# Mutations in an antibody Fv designed against antibiotic biosynthesis monooxygenase

Target, an antibiotic biosynthesis monooxygenase from Pseudomonadota: MSKKLYCIAEFAPKAGREQELFELLMSLEPLTLREDGCVRYRVTRQVKHQQAPTLSKFSIVFNEEWASIEAFEEHCKQPYIAEFFKKYVETPETALTDDCNVRVFSDQI

Starting Fv: VH: QVQLVQSGAEVKKPGASVKVSCKAFGYTFIFSIIHWVRQAPGQGLEWVGWIIIFAGMTKYAQKFQGRVTMTRDTSISTAYMELSRLRSDDTAVYYCARSLFLSMSIAFDVWGQGTMVTVSS VL: DIQMTQSPSSVSASVGDRVTIACRASQDVRNWLNWYQQRPGKAPQLLIYAASNLQSGVPSRFSGSGSGTDFTLTINSLQPEDFATYYCQQDKKLPLTFGGGTKLEIK

Predicted structure:
Amino acid sequence: MSKKLYCIAEFAPKAGREQELFELLMSLEPLTLREDGCVRYRVTRQVKHQQAPTLSKFSIVFNEEWASIEAFEEHCKQPYIAEFFKKYVETPETALTDDCNVRVFSDQI
Amino acid sequence: QVQLVQSGAEVKKPGASVKVSCKAFGYTFIFSIIHWVRQAPGQGLEWVGWIIIFAGMTKYAQKFQGRVTMTRDTSISTAYMELSRLRSDDTAVYYCARSLFLSMSIAFDVWGQGTMVTVSS
Amino acid sequence: DIQMTQSPSSVSASVGDRVTIACRASQDVRNWLNWYQQRPGKAPQLLIYAASNLQSGVPSRFSGSGSGTDFTLTINSLQPEDFATYYCQQDKKLPLTFGGGTKLEIK
């Protein structure tokens, strides 16, 4: 009954801060991959392609897969995740982002 | 190039504190984890703890909890380890080391030269 | 805590020999296992990360294998500079832990 959860975390970097944001997000990968129930956790950059001509302001995306909703919820409680969001997303003086969305999906109903 | 340079050797009496510095060169400091590892004379390697630089967040091995404090100053790319209430069995070489930042491993790919801390009466 | 057990604790070998060093974890660490070399009086140096990946600048005579709980470092055709102490270390769970070391001595 434990069902996978898919998560897309999207980031719109501040002008000139894209590389810095990308590298900070990459630093979360090894920490998160060691959490119980983490199946996939990978930060990617948007690429232009003729089959996908419209670019999003969210040029950086985490592609996540969790073995269960409980595993995802436990991840969100991790202090290093909470501090990342507080400092680099929520606090205007230190933020590296103009916008952020977290979207969750299931292949189960 | 990528280098960690530590402060010099220290001689301390039991009950004192020591603060060792580790200055980073040749890479973007906030993208790293700095670990501290010690090695008593003739002995193996022992992980003391880490600091995640961007967050200033620390984890310590249980035996050091309450006696060790790890900090950093990002303006000068420097990490610090302070160990208090020193005793003779704290005599060791203390290393700082950086984790591989862009790999799935958090292996220690760059090490400082080590700082000898001697605790004696 | 995950205990790391190395064997043997020491080994004598000659230049040109093949040597293997074993490392066992007390619980599954997947492939999150690293190997370090420490020459006398020097800081450790990373040889192998994630069980089998050779660190940049490390000679190809070094290789790592294994997953889960059992790991091996292999040194083919020993050179004089390979006489050192070797440590395995898991980075799957905190606290990060090292094996007790294997001292490789010239015969």
């Amino acid at each position: 009954m434990s069902k996978k959860l898919y998560c897309i975390a999207e980031f719109a970097p501040k002008a000139g801060r894209e590389q810095e944001l990308f590298e900070l997000l990459m630093s979360l990968e090894p920490l998160t991959l060691r959490e119980d129930g983490c199946v996939r956790y990978r930060v990617t950059r948007q690429v232009k392609h003729q089959q996908a001509p419209t670019l999003s302001k969210f040029s950086i995306v985490f592609n996540e897969e969790w073995a269960s909703i409980e595993a995802f919820e436990e991840h969100c409680k991790q202090p290093y995740i909470a501090e990342f969001f507080k400092k680099y997303v929520e606090t205007p003086e230190t933020a590296l982002t103009d916008d952020c969305n977290v979207r969750v999906f299931s292949d189960q109903i | 190039q990528v280098q960690l340079v530590q402060s010099g050797a220290e001689v301390k009496k039991p009950g004192a504190s020591v603060k060792v510095s580790c200055k980073a060169f040749g890479y973007t400091f906030i993208f790293s984890i700095i670990h501290w590892v010690r090695q008593a004379p003739g002995q193996g390697l022992e992980w003391v703890g880490w600091i995640i630089i961007f967050a200033g967040m620390t984890k310590y091995a249980q035996k050091f909890q309450g006696r060790v404090t790890m900090t950093r100053d990002t303006s000068i790319s420097t990490a610090y380890m302070e160990l208090s209430r020193l005793r003779s069995d704290d005599t060791a070489v203390y290393y700082c080391a950086r984790s591989l930042f862009l790999s799935m491993s958090i292996a220690f790919d760059v090490w400082g030269q080590g700082t000898m801390v001697t605790v004696s009466s | 805590d995950i205990q790391m057990t190395q064997s043997p604790s020491s080994v004598s070998a000659s230049v040109g020999d093949r040597v293997t060093i074993a490392c066992r974890a007390s619980q599954d660490v997947r492939n999150w296992l690293n190997w370090y070399q420490q020459r006398p009086g020097k800081a450790p140096q990373l040889l192998i990360y994630a069980a089998s990946n050779l660190q940049s600048g490390v000679p190809s005579r070094f290789s790592g294998s294994g997953s889960g709980t059992d790991f091996t470092l292999t040194i083919n055709s020993l050179q004089p500079e390979d006489f050192a102490t070797y440590y395995c270390q898991q980075d799957k769970k905190l606290p990060l832990t090292f094996g007790g070391g294997t001292k490789l001595e010239i015969k």

The site is helical and lies within target residues E20–R34 and P79–Y88. It combines nonpolar side chains, including L24, L28, P30, L31 and F84, with charged ones such as R34, E83 and K87.

Numbering is sequential along each chain. Each mutant is made from, and compared with, the best design so far, called the template. All structures and outcomes come from computation, and none has been measured.

## 1. Heavy-chain F54L

Given F54L, the mutant is expected to fall short of the template in binding the target. Heavy-chain F54, in CDR-H2, lies against target L24, L28, F84 and Y88 and makes a backbone hydrogen bond to K87. The mutant cannot be placed reliably, but leucine may fill this hydrophobic patch less completely than a ring does.

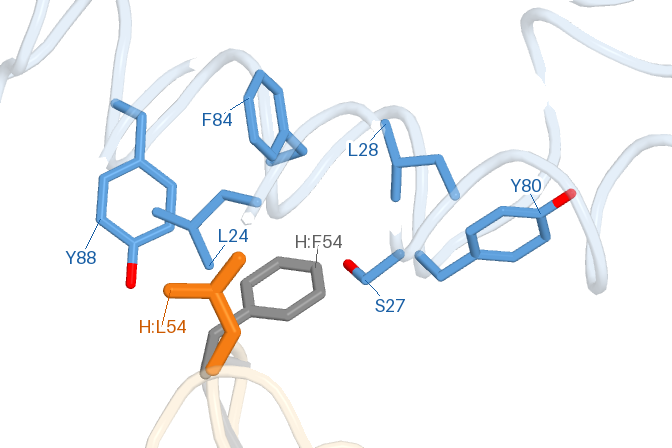
Heavy-chain F54L overlaid on the template's pose, with the old side chain gray, the new one orange and target residues, including L24, L28, F84 and Y88, blue. The close-ups each come from a single predicted structure, whose polar contacts are dashed; a bond that most other predictions lack is treated as absent in the text.

## 2. Heavy-chain I106W

The prediction for I106W is that binding is sharply down. Heavy-chain I106, in CDR-H3, rests on target P30. The mutant's arrangement is uncertain, though the much larger indole plausibly crowds this spot.

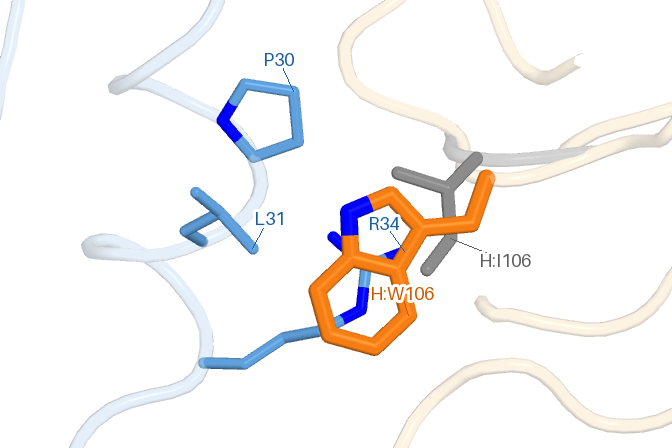
Heavy-chain I106W with target P30, L31 and R34.

## 3. Heavy-chain I106V

With I106V, predicted binding suffers greatly. Valine keeps isoleucine's branching but is one carbon shorter, and may reach target P30 less well, although no dependable model confirms this. Together with the tryptophan result, this suggests a narrow tolerance for size.

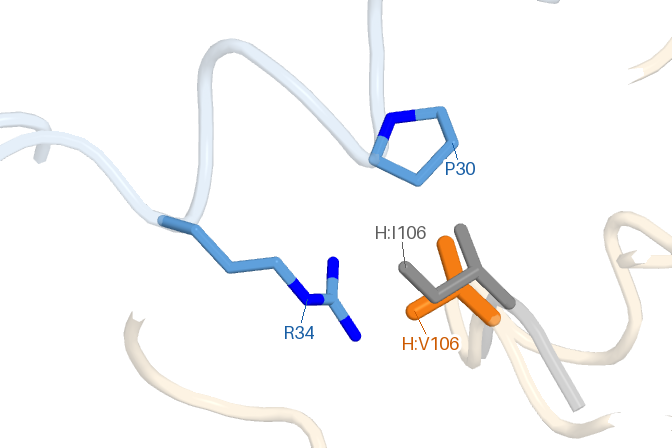
Heavy-chain I106V with target P30 and R34.

## 4. Heavy-chain M104S

Given M104S, the mutant is expected to roughly equal the template in binding. Heavy-chain M104, in CDR-H3, contacts target L33 and forms a backbone hydrogen bond to R34, whereas serine only grazes P30, L33 and R34. The methionine contacts thus seem to bring little net benefit. The template keeps M104.

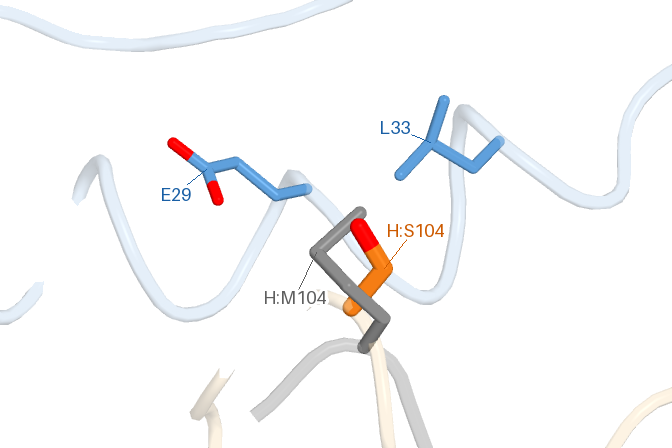
Heavy-chain M104S with target E29 and L33.

## 5. Light-chain D91I

For D91I, computed binding is far lower. Light-chain D91, in CDR-L3, holds target R34 through a salt bridge and a backbone hydrogen bond. The new contacts are unresolved, but isoleucine cannot pair with a positive charge, which probably accounts for the loss.

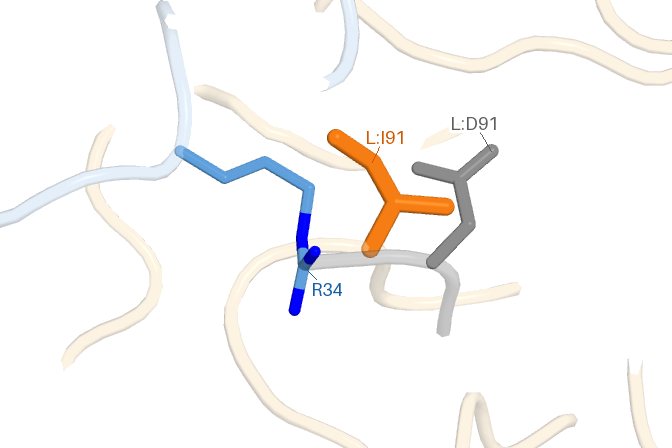
Light-chain D91I with target R34.

## 6. Heavy-chain I33L

With I33L, modelled binding suffers. Heavy-chain I33, in CDR-H1, only brushes target L31, and the leucine mutant has no reliable placement. So marginal a contact does not explain the result.

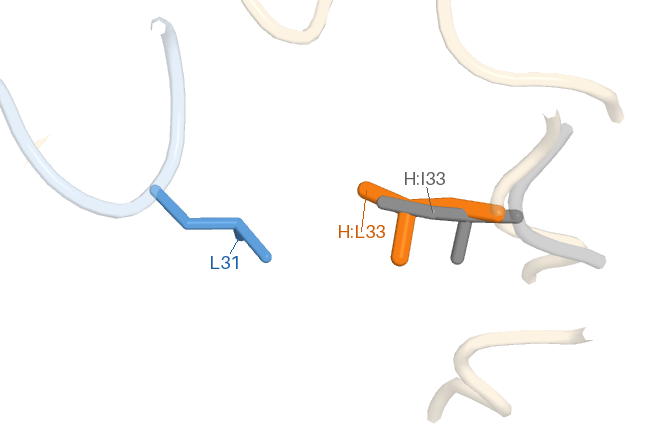
Heavy-chain I33L with target L31.

## 7. Heavy-chain I106E

Given I106E, the mutant is expected to bind far less well than the template. A carboxylate replaces the hydrocarbon that meets target P30, and the resulting geometry is uncertain. Target R34 is nearby, but the cost of shielding a charge from water likely outweighs any attraction.

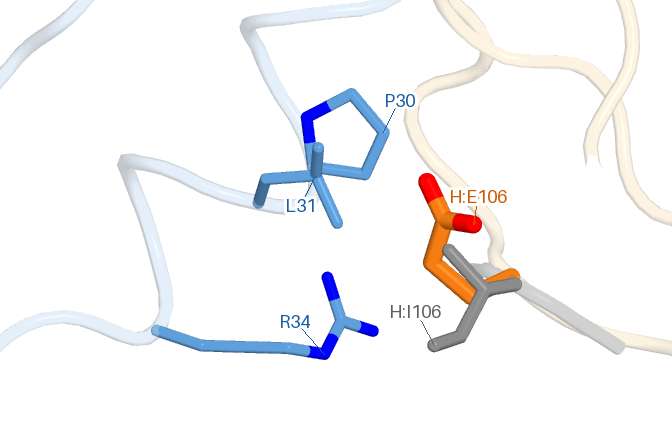
Heavy-chain I106E overlaid on the template's pose, with target P30, L31 and R34.

## 8. Light-chain K92H

The prediction for K92H is a steep drop in binding. Light-chain K92, in CDR-L3, makes only glancing contact with target R34, and the mutant gives no trustworthy complex. The contacts leave this loss unexplained, although a disturbance of neighbouring light-chain D91 is conceivable.

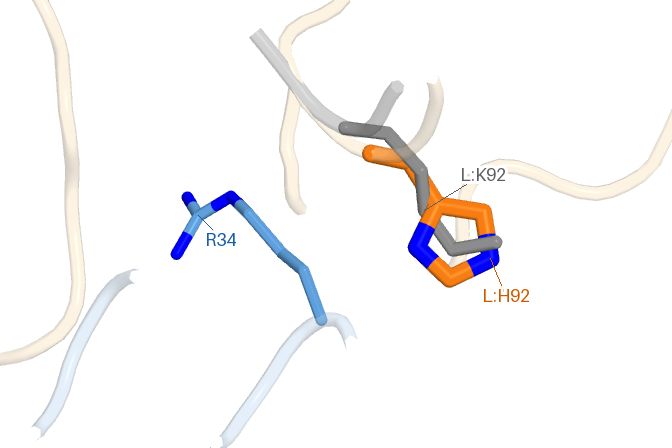
Light-chain K92H with target R34.

## 9. Heavy-chain F101S

With F101S, predicted binding improves. Heavy-chain F101, in CDR-H3, lies against target S27, while serine contacts both S27 and P30. The smaller side chain may let the loop settle closer to the helix. F101S is carried into the template.

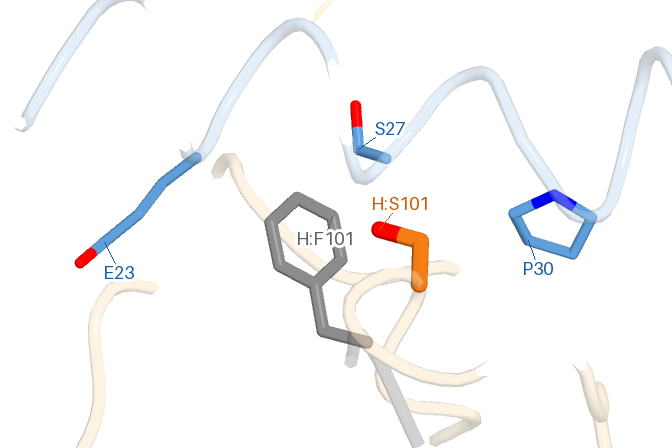
Heavy-chain F101S with target E23, S27 and P30.

## 10. Heavy-chain I52D

Given I52D, the mutant is expected to fall far short of the template in binding. Heavy-chain I52, in CDR-H2, makes a nonpolar contact with target L31. Where aspartate would sit is unclear, but a short, charged side chain is probably a poor partner for that leucine.

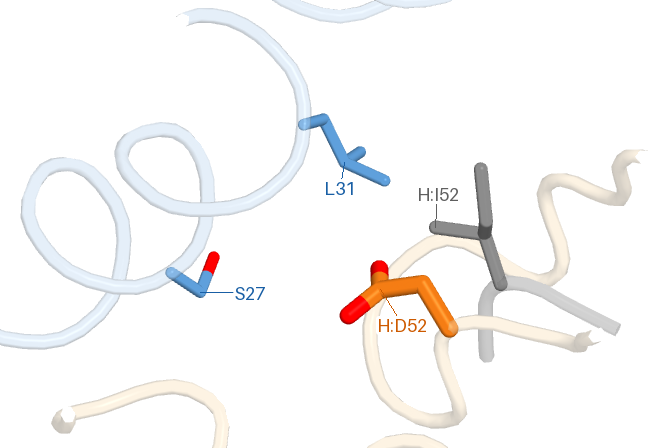
Heavy-chain I52D with target S27 and L31.

## 11. Light-chain W32F

For W32F, computed binding is essentially flat. Light-chain W32, in CDR-L1, lies against target L33 and R34, and phenylalanine retains only the R34 contact. An aromatic ring beside the arginine therefore appears sufficient. The template keeps W32.

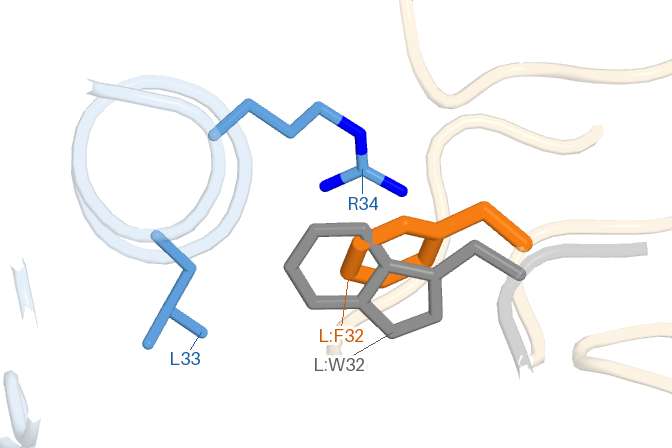
Light-chain W32F with target L33 and R34.

## 12. Light-chain W32D

With W32D, modelled binding suffers severely. The ring that meets target L33 and R34 is gone, and no firm arrangement emerges. Aspartate could in principle pair with arginine, but the contrast with phenylalanine suggests that this position needs a broad packing surface more than a negative charge.

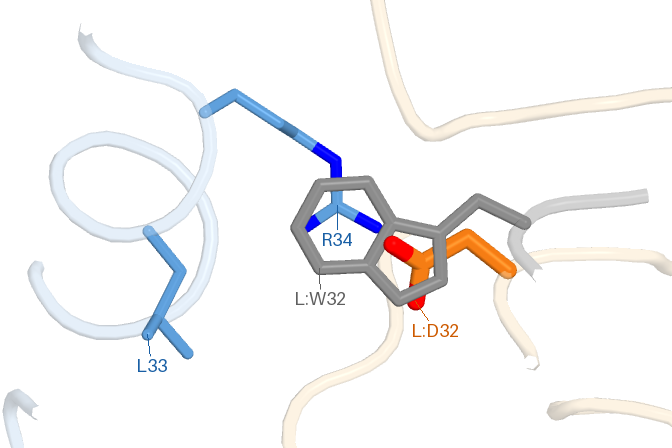
Light-chain W32D with target L33 and R34.

## 13. Heavy-chain I106L

Given I106L, the mutant is expected to far surpass the template in binding. In the current template heavy-chain I106 touches target P30 and R34, and leucine has the same partners, so the contacts alone do not explain the gain. Leucine keeps the size and nonpolar character of isoleucine while branching farther from the backbone, which may give a closer fit. I106L joins F101S in the template.

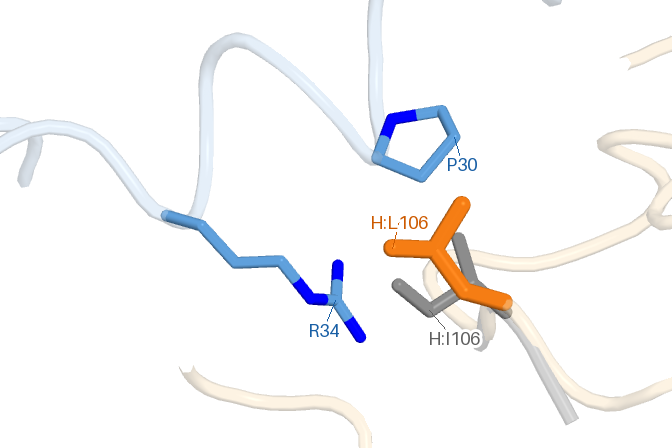
Heavy-chain I106L with target P30 and R34.

## 14. Heavy-chain M104G

The prediction for M104G is that binding is up. Heavy-chain M104 now contacts target L33 and R42; glycine gives up both but preserves the backbone hydrogen bond to R34. Since serine is neutral in the earlier template, the gain may reflect glycine's backbone freedom more than smallness alone. M104G is carried forward.

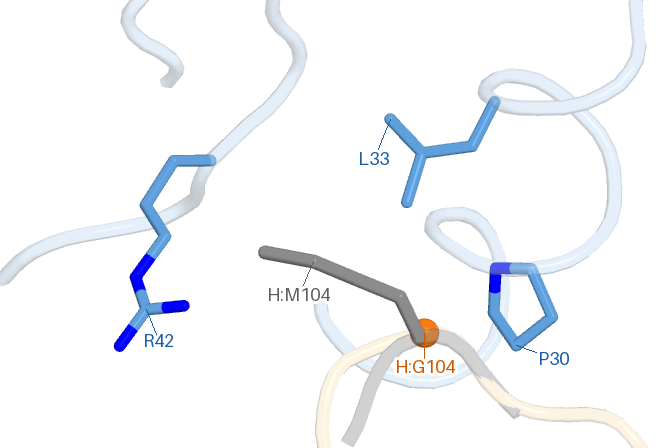
Heavy-chain M104G with target P30, L33 and R42.

## 15. Heavy-chain F54I

With F54I, predicted binding suffers heavily. Heavy-chain F54 here contacts target L24, L28, E83, F84 and Y88. Isoleucine keeps only L24 and Y88 and loses the backbone hydrogen bond to K87. Elsewhere, heavy-chain S101 gains a hydrogen bond to target E29, and heavy-chain framework R72 no longer lies near the like charge of target K87, but these changes do not compensate. As with leucine, an aliphatic side chain seems unable to replace the ring, and the template keeps F54.

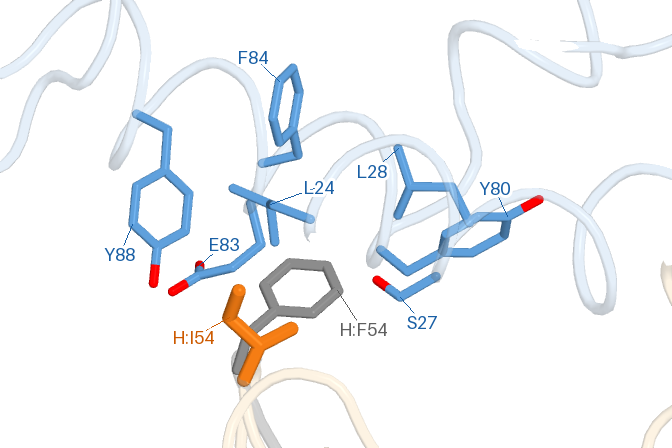
Heavy-chain F54I with target residues including L24, L28, E83, F84 and Y88.

## The best design and what the target wants

The best design carries heavy-chain F101S/M104G/I106L. Its interface is modelled with confidence, and it is predicted to bind far better than the starting Fv.

Sequence: VH: QVQLVQSGAEVKKPGASVKVSCKAFGYTFIFSIIHWVRQAPGQGLEWVGWIIIFAGMTKYAQKFQGRVTMTRDTSISTAYMELSRLRSDDTAVYYCARSLSLSGSLAFDVWGQGTMVTVSS VL: DIQMTQSPSSVSASVGDRVTIACRASQDVRNWLNWYQQRPGKAPQLLIYAASNLQSGVPSRFSGSGSGTDFTLTINSLQPEDFATYYCQQDKKLPLTFGGGTKLEIK

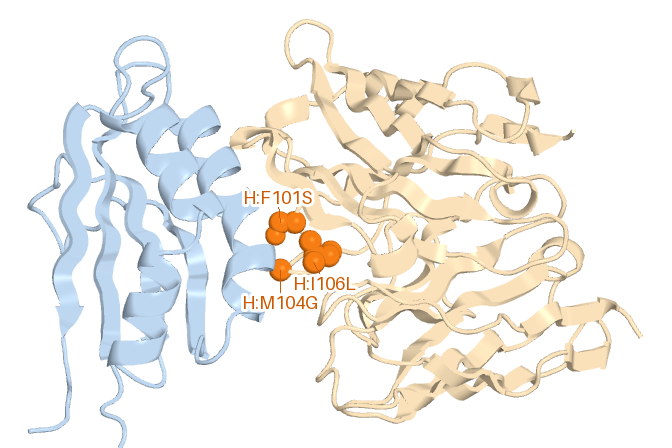
The final complex, with the target pale blue, the Fv pale orange and side chains that differ from the start as orange spheres.

The predictions favor phenylalanine at heavy-chain 54, spanning the patch around target L24, L28, F84 and Y88, and nonpolar cover for target L31, supplied by heavy-chain I33, I52 and the untested W50. Around target R34, they favor aspartate at light-chain 91, an aromatic ring at light-chain 32 and retention of light-chain K92. In heavy-chain CDR-H3, they favor a compact loop, with serine at 101, glycine at 104 and leucine at 106 against target P30 and R34.

They disfavor acidic residues at the packing positions heavy-chain 52 and 106 and light-chain 32, aliphatic replacements for heavy-chain F54, and loss of the salt bridge to target R34. Shape matters even between isomers: leucine is preferred at heavy-chain 106, where tryptophan and valine both fare badly, whereas isoleucine is preferred at heavy-chain 33.